Editing a nanobody against an FHA domain-containing protein

The target is an FHA domain-containing protein from a Verrucomicrobiae bacterium.

Target sequence, possibly a single domain: MALLIYKDTGGRYFDFIVPSKPFTIGRSTMADVSIPDDERMSRVHCEIRREGGHYYIRDLDSKNGTWVNQERIKKSQIKFGDKIKVGHTILAFDS

Starting nanobody, numbered sequentially: QVQLVESGGGLVQPGRSLRLSCAASGYISSRAVMAWYRQAPGKQRELVASIFGPNILIYADSVKGRFTISRDNGKNTVYLQMNSLKPEDTAVYYCNVYRGKYWGQGTQVTVSS

Predicted structure:
Amino acid sequence: MALLIYKDTGGRYFDFIVPSKPFTIGRSTMADVSIPDDERMSRVHCEIRREGGHYYIRDLDSKNGTWVNQERIKKSQIKFGDKIKVGHTILAFDS
Amino acid sequence: QVQLVESGGGLVQPGRSLRLSCAASGYISSRAVMAWYRQAPGKQRELVASIFGPNILIYADSVKGRFTISRDNGKNTVYLQMNSLKPEDTAVYYCNVYRGKYWGQGTQVTVSS
């Protein structure tokens, strides 16, 4: 079971389960995971999906890019331990 | 000990809007997960929307783009703005705090011509 984990600067963290179907992250309420206070995040910024037992992240033509381990990507496989940056938000991908 | 009271339910026509409120008595931590669930007759209770962390919002597929969860600055009241209501949104809506620890009594929403 895969998780996305957010940690604030105080060491507190929040997580949510990565669903089996494709889901989007963005600033808009049209995204499955919405972070409206992140002004550098696009309205529908990126998509995560599971294909063939692996997880992939895809940038949805975002203004500021989708970054995996500090590298800008268009589409990339993600593995447990990877860090995803969208806008100002950093999410750890883990199990 | 936290008590939750939902309000704002009712009978409305399809395409209309409702705003649900959930008022909490007692202390609610800034780290609390607040959520709305719903249960239609003969169905299991399902998550509608949740709010947590630095204003991270999660929506069920069936409501995204139509419903908005929010909370006031005092964090004692959570809201669900329900736009473009459909008959399939008919259910008892429950407020929840602390990932299932505290539940409200529910408020009925009926969407019917």

All structures and binding effects here are model predictions, so experiments might show something different.

1. The first step is I58M in the binder's CDR2, where Ile58 rests against target Phe16. The variant ranks worse than the starting design and is dropped. It cannot be placed reliably on the target, but flexible methionine may fit this spot less well than branched isoleucine.

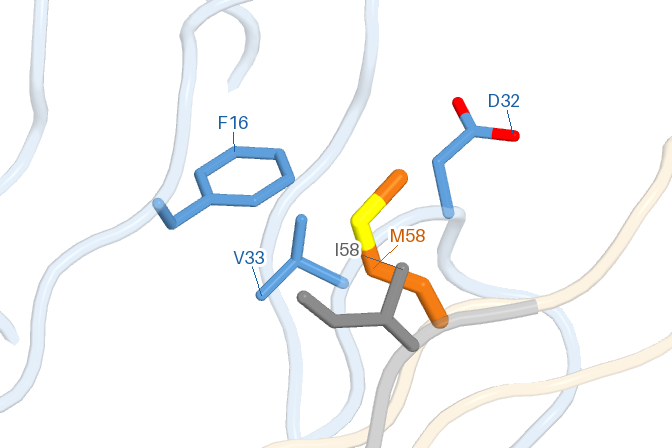
I58M near target Phe16, Asp32 and Val33, with the old side chain gray, the new one orange and target residues blue. The close-ups each come from a single predicted structure, whose polar contacts are dashed; the text counts only contacts that most of the models share.

2. F52P replaces a CDR2 phenylalanine that touches target Phe14 and Phe16. The edit is predicted to improve binding and is carried forward. Pro52 keeps the Phe16 contact, while binder Pro54 gains a backbone hydrogen bond to target Tyr6 and contacts with target Asp8 and Phe14. Binder Leu57 stops leaning on target Ser34. A compact, rigid residue probably lets the loop settle closer.

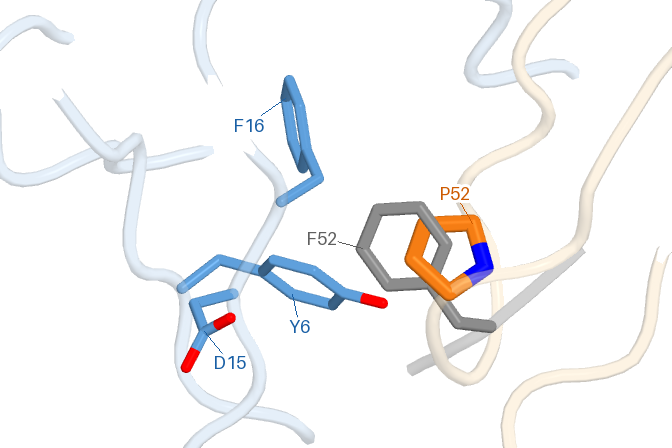
F52P near target Tyr6, Asp15 and Phe16, with the old binder laid onto the new pose.

3. Binder Ile56 sits among target Tyr6, Phe16 and Ile35, and I56T makes it smaller and more polar. This ranks far worse than the best design so far, so isoleucine stays. No dependable binding mode emerges, plausibly because threonine underfills a hydrophobic patch and brings a hydroxyl into it.

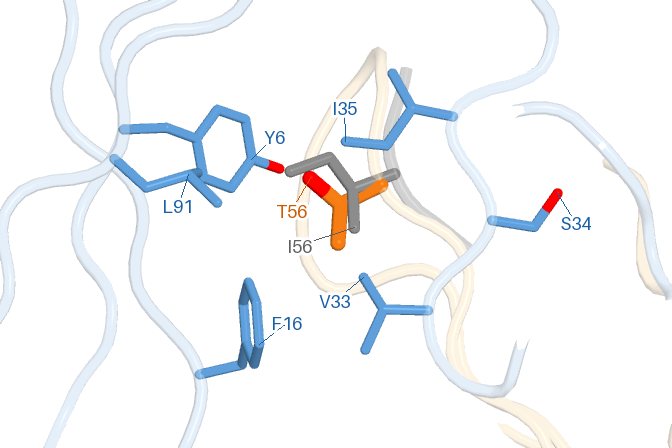
I56T laid onto the earlier pose, near target Tyr6, Phe16 and Ile35.

4. Y59E changes a CDR2 tyrosine that contacts target Thr29 and Ser34 and shares a backbone hydrogen bond with target Asp32. Affinity is expected to fall sharply, and the edit is discarded. The variant's placement is uncertain. Losing the ring is a likely cost, and a negative charge near Asp32 may add to it.

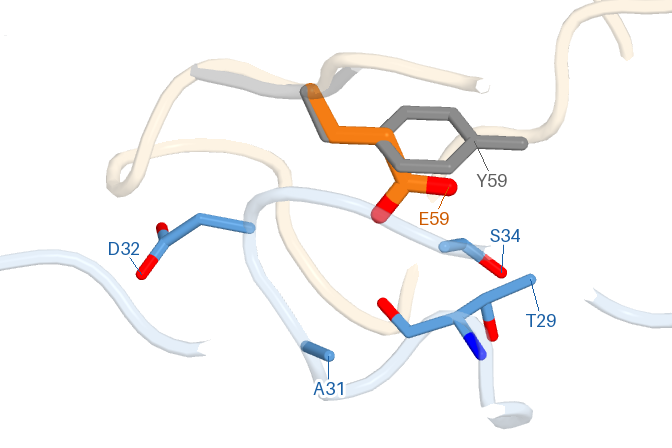
Y59E laid onto the earlier pose, near target Thr29, Asp32 and Ser34.

5. Binder Pro54 touches target Asp8 and Phe14 and hydrogen-bonds through its backbone to target Tyr6. With P54L, the design is far inferior by the score, so proline remains. The model finds no convincing complex, which suggests that proline's constrained backbone shapes this turn.

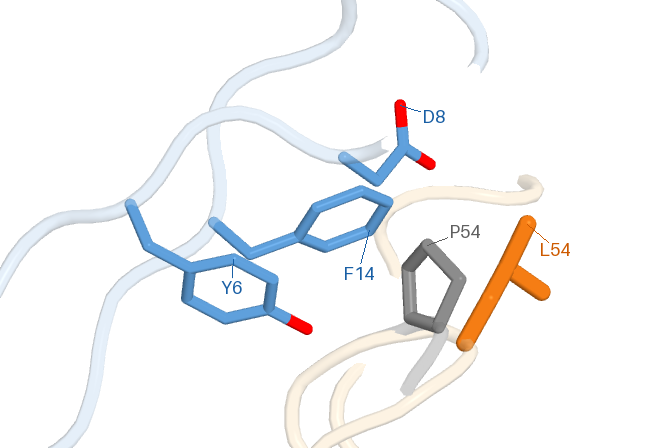
P54L beside target Tyr6, Asp8 and Phe14.

6. In CDR3, R99S replaces an arginine that forms a salt bridge with target Asp15 and a hydrogen bond to its backbone. The edit is predicted to impair binding greatly and is not kept. The bound arrangement becomes unclear, and short, neutral serine presumably cannot replace arginine's reach and charge.

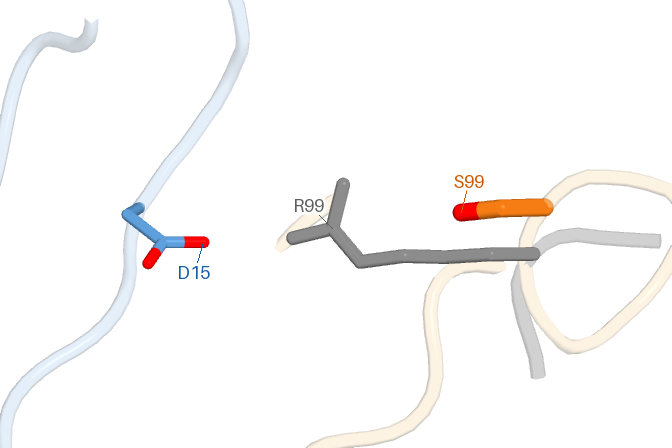
R99S beside target Asp15.

7. I58M is now tried on the design carrying Pro52, where Ile58 still touches target Phe16. It ranks worse and is set aside. This time Met58 is modelled against target Phe16 and Val33, so the added contact does not pay off, perhaps because a flexible side chain costs more to hold still.

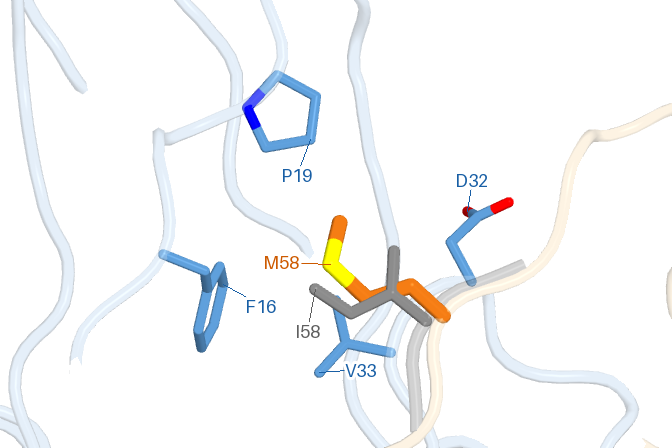
I58M near target Phe16, Pro19, Asp32 and Val33.

8. Y59G removes the binder side chain that lies against target Thr29 and Ser34. A large reduction in affinity is expected, and Tyr59 is retained. No trustworthy placement results. Glycine offers no packing surface and may loosen the backbone that pairs with target Asp32.

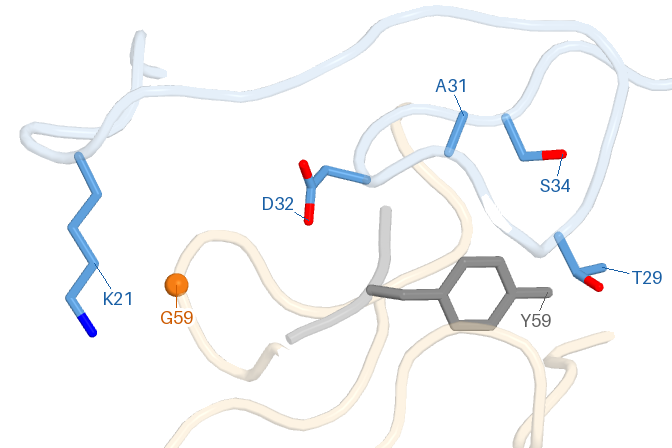
Y59G laid onto the earlier pose, near target Thr29, Asp32 and Ser34.

9. L57Y alters a CDR2 leucine that touches target Pro36 and pairs backbone to backbone with target Ser34. The variant ranks better and becomes the best design so far. Tyr57 keeps both interactions and also lies against Ser34, so its broad ring probably covers this surface more fully.

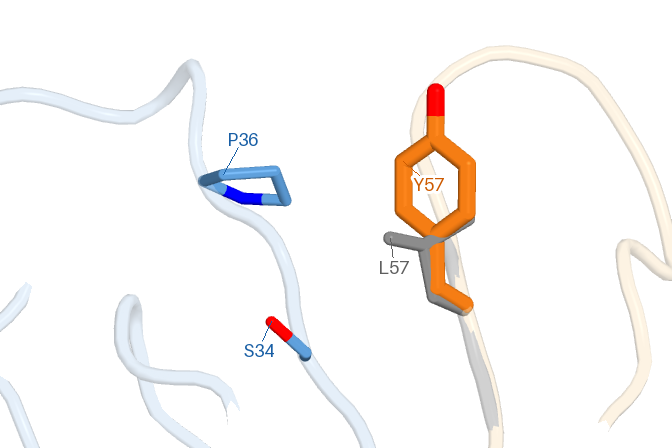
L57Y beside target Ser34 and Pro36.

10. Y57I exchanges that ring, which spans target Ser34 and Pro36, for a branched aliphatic chain. By the score the result is far inferior, and tyrosine stays. Ile57 holds the backbone hydrogen bond and the Pro36 contact but no longer covers Ser34, supporting the idea that coverage matters.

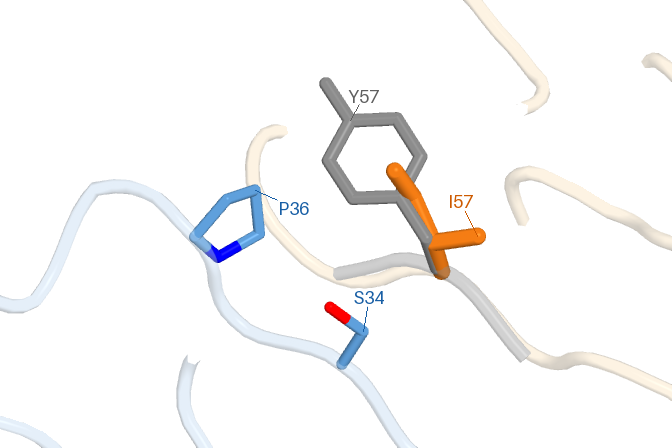
Y57I beside target Ser34 and Pro36.

11. In CDR1, R31S replaces an arginine that touches target Phe14 and the similarly charged target Arg12. The ranking is essentially unchanged, and the edit is not adopted. Ser31 touches only Phe14. Relief of charge repulsion may offset the lost packing.

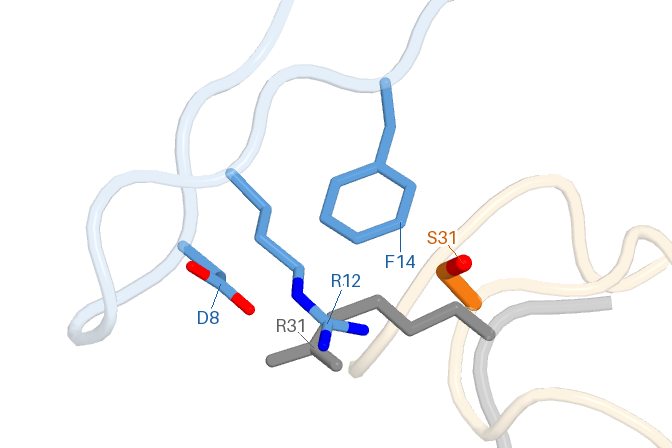
R31S near target Asp8, Arg12 and Phe14.

12. Y59L puts leucine where the binder's tyrosine meets target Thr29 and Ser34. It is predicted to impair binding severely and is dropped. Leu59 keeps Thr29 and the backbone bond to target Asp32 but loses Ser34, while binder Asn55 gains a contact with target Asp37. Hydrophobicity alone seems insufficient without tyrosine's reach or shape.

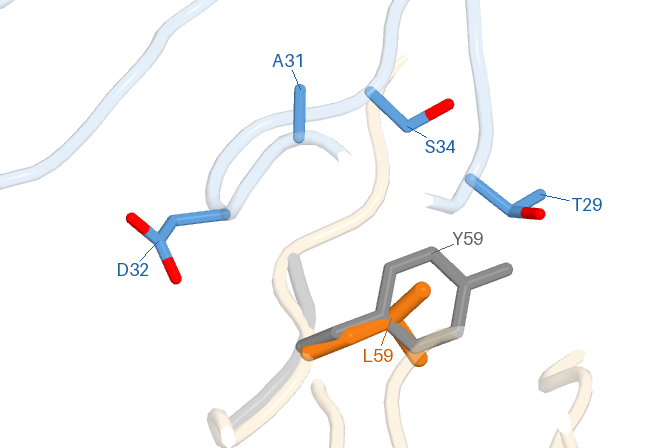
Y59L near target Thr29, Asp32 and Ser34.

13. P54W introduces tryptophan at the binder turn that meets target Tyr6, Asp8 and Phe14. The design ranks far worse, leaving Pro54 in place. As with leucine, the complex is poorly defined, likely because the turn needs proline's geometry or has little room for bulk.

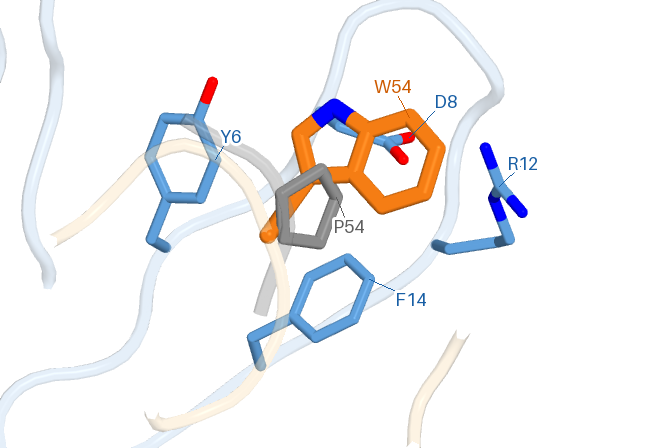
P54W near target Tyr6, Asp8, Arg12 and Phe14.

14. I58Y places an aromatic ring where binder Ile58 meets target Phe16. This is expected to reduce affinity substantially and is not carried on. Tyr58 still touches Phe16, binder Ser30 gains a hydrogen bond to target Arg12, and binder Ile56 reaches target Val33. However, binder Gly53 loses its backbone hydrogen bond to target Tyr6, suggesting that the larger residue shifts the loop.

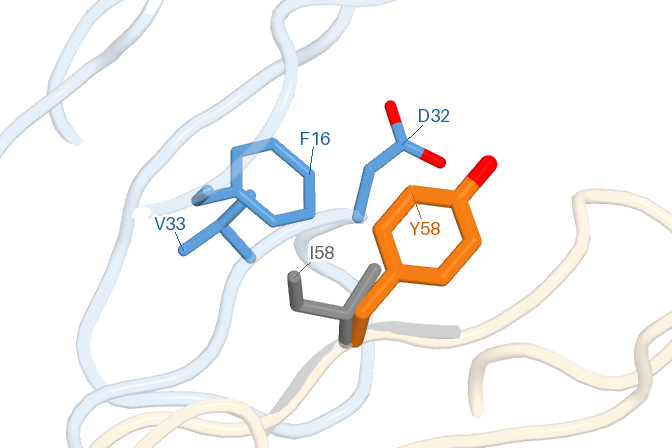
I58Y near target Phe16, Asp32 and Val33.

15. P52H changes the binder proline resting on target Phe16. The variant is far inferior by the score, so Pro52 stays. His52 retains that contact and hydrogen-bonds to the backbone of target Asp15, and binder Asn55 bonds to target Tyr6. Yet binder Gly53 and Pro54 lose their backbone bonds to Tyr6, and binder Arg31 leaves target Phe14. Like the original phenylalanine, histidine probably keeps the turn from seating closely.

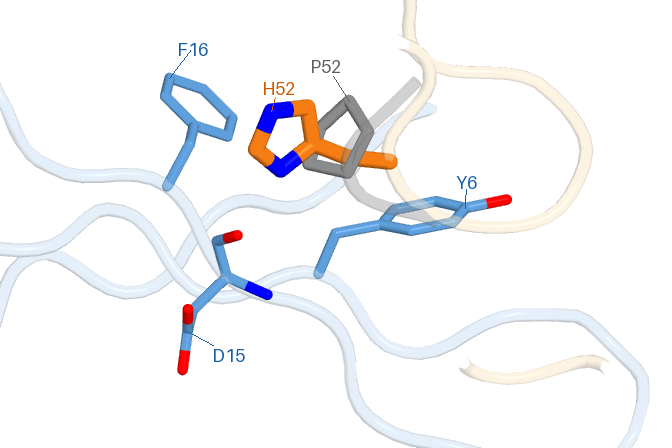
P52H near target Tyr6, Asp15 and Phe16.

16. Y57F removes the hydroxyl from the binder ring covering target Ser34 and Pro36. It ranks worse, and tyrosine is kept. Phe57 makes the same contacts, so they do not explain the difference.

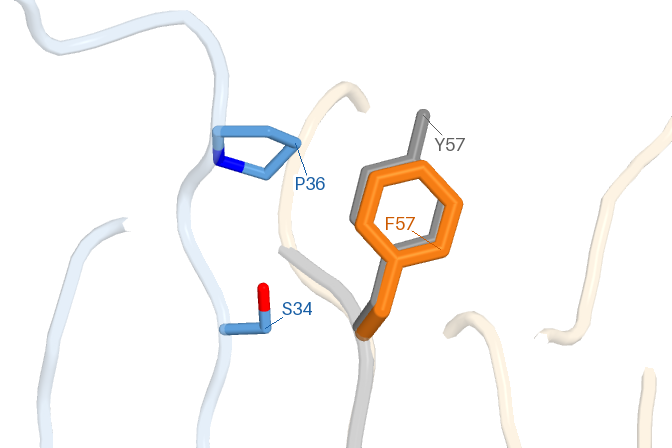
Y57F beside target Ser34 and Pro36.

17. V33Y enlarges a CDR1 residue of the binder that has no consistent contact with the target. The edit is predicted to improve binding and is kept. Tyr33 makes no lasting contact either, so the interface gives no explanation, although an indirect effect on the binder's loops is possible.

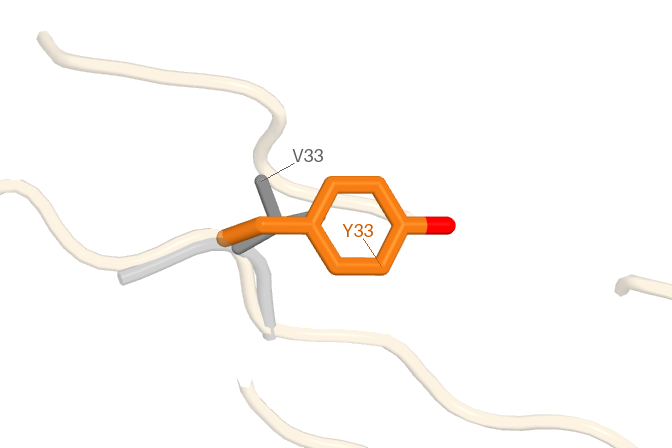
V33Y in the binder, with no target residue close enough to be drawn.

The best design overall carries V33Y, F52P and L57Y. It ranks far better than the start, and its interface is predicted with confidence.

Final sequence: QVQLVESGGGLVQPGRSLRLSCAASGYISSRAYMAWYRQAPGKQRELVASIPGPNIYIYADSVKGRFTISRDNGKNTVYLQMNSLKPEDTAVYYCNVYRGKYWGQGTQVTVSS

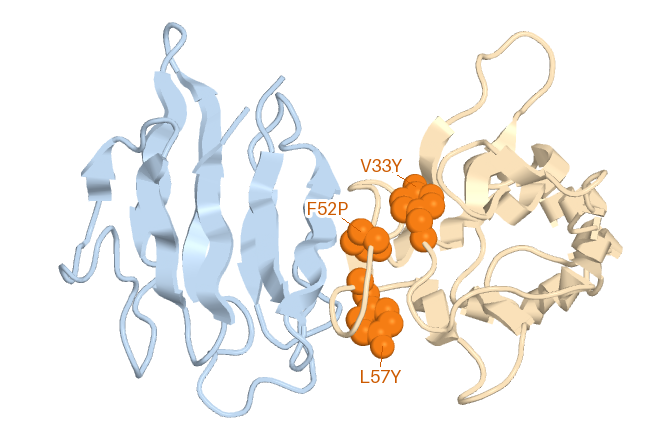
The final complex, with the target pale blue, the binder pale orange and the side chains changed by V33Y, F52P and L57Y as orange spheres.

The predictions favor a binder whose CDR2 carries most of the interface. Prolines at binder positions 52 and 54 appear to hold a turn whose backbone bonds to target Tyr6. Isoleucines at 56 and 58 suit the hydrophobic surface around target Phe16. Tyrosines at 57 and 59 cover target Ser34, Pro36 and Thr29, while their backbones pair with target Ser34 and Asp32.

Outside CDR2, the predictions favor a long, positive side chain at binder position 99, facing target Asp15, and tyrosine over valine at 33, while position 31 tolerates serine. In the framework, Lys64 forms a salt bridge with target Asp32 and Gly65 a backbone bond with target Thr29, though neither is tested by an edit.

The changes to avoid, by these predictions, are bulky replacements for the binder's two turn prolines, a small polar residue at 56, longer or larger side chains at 58, and loss of Tyr57, Tyr59 or Arg99. Extra contacts do not appear worth having when they cost the turn its backbone bonds to target Tyr6.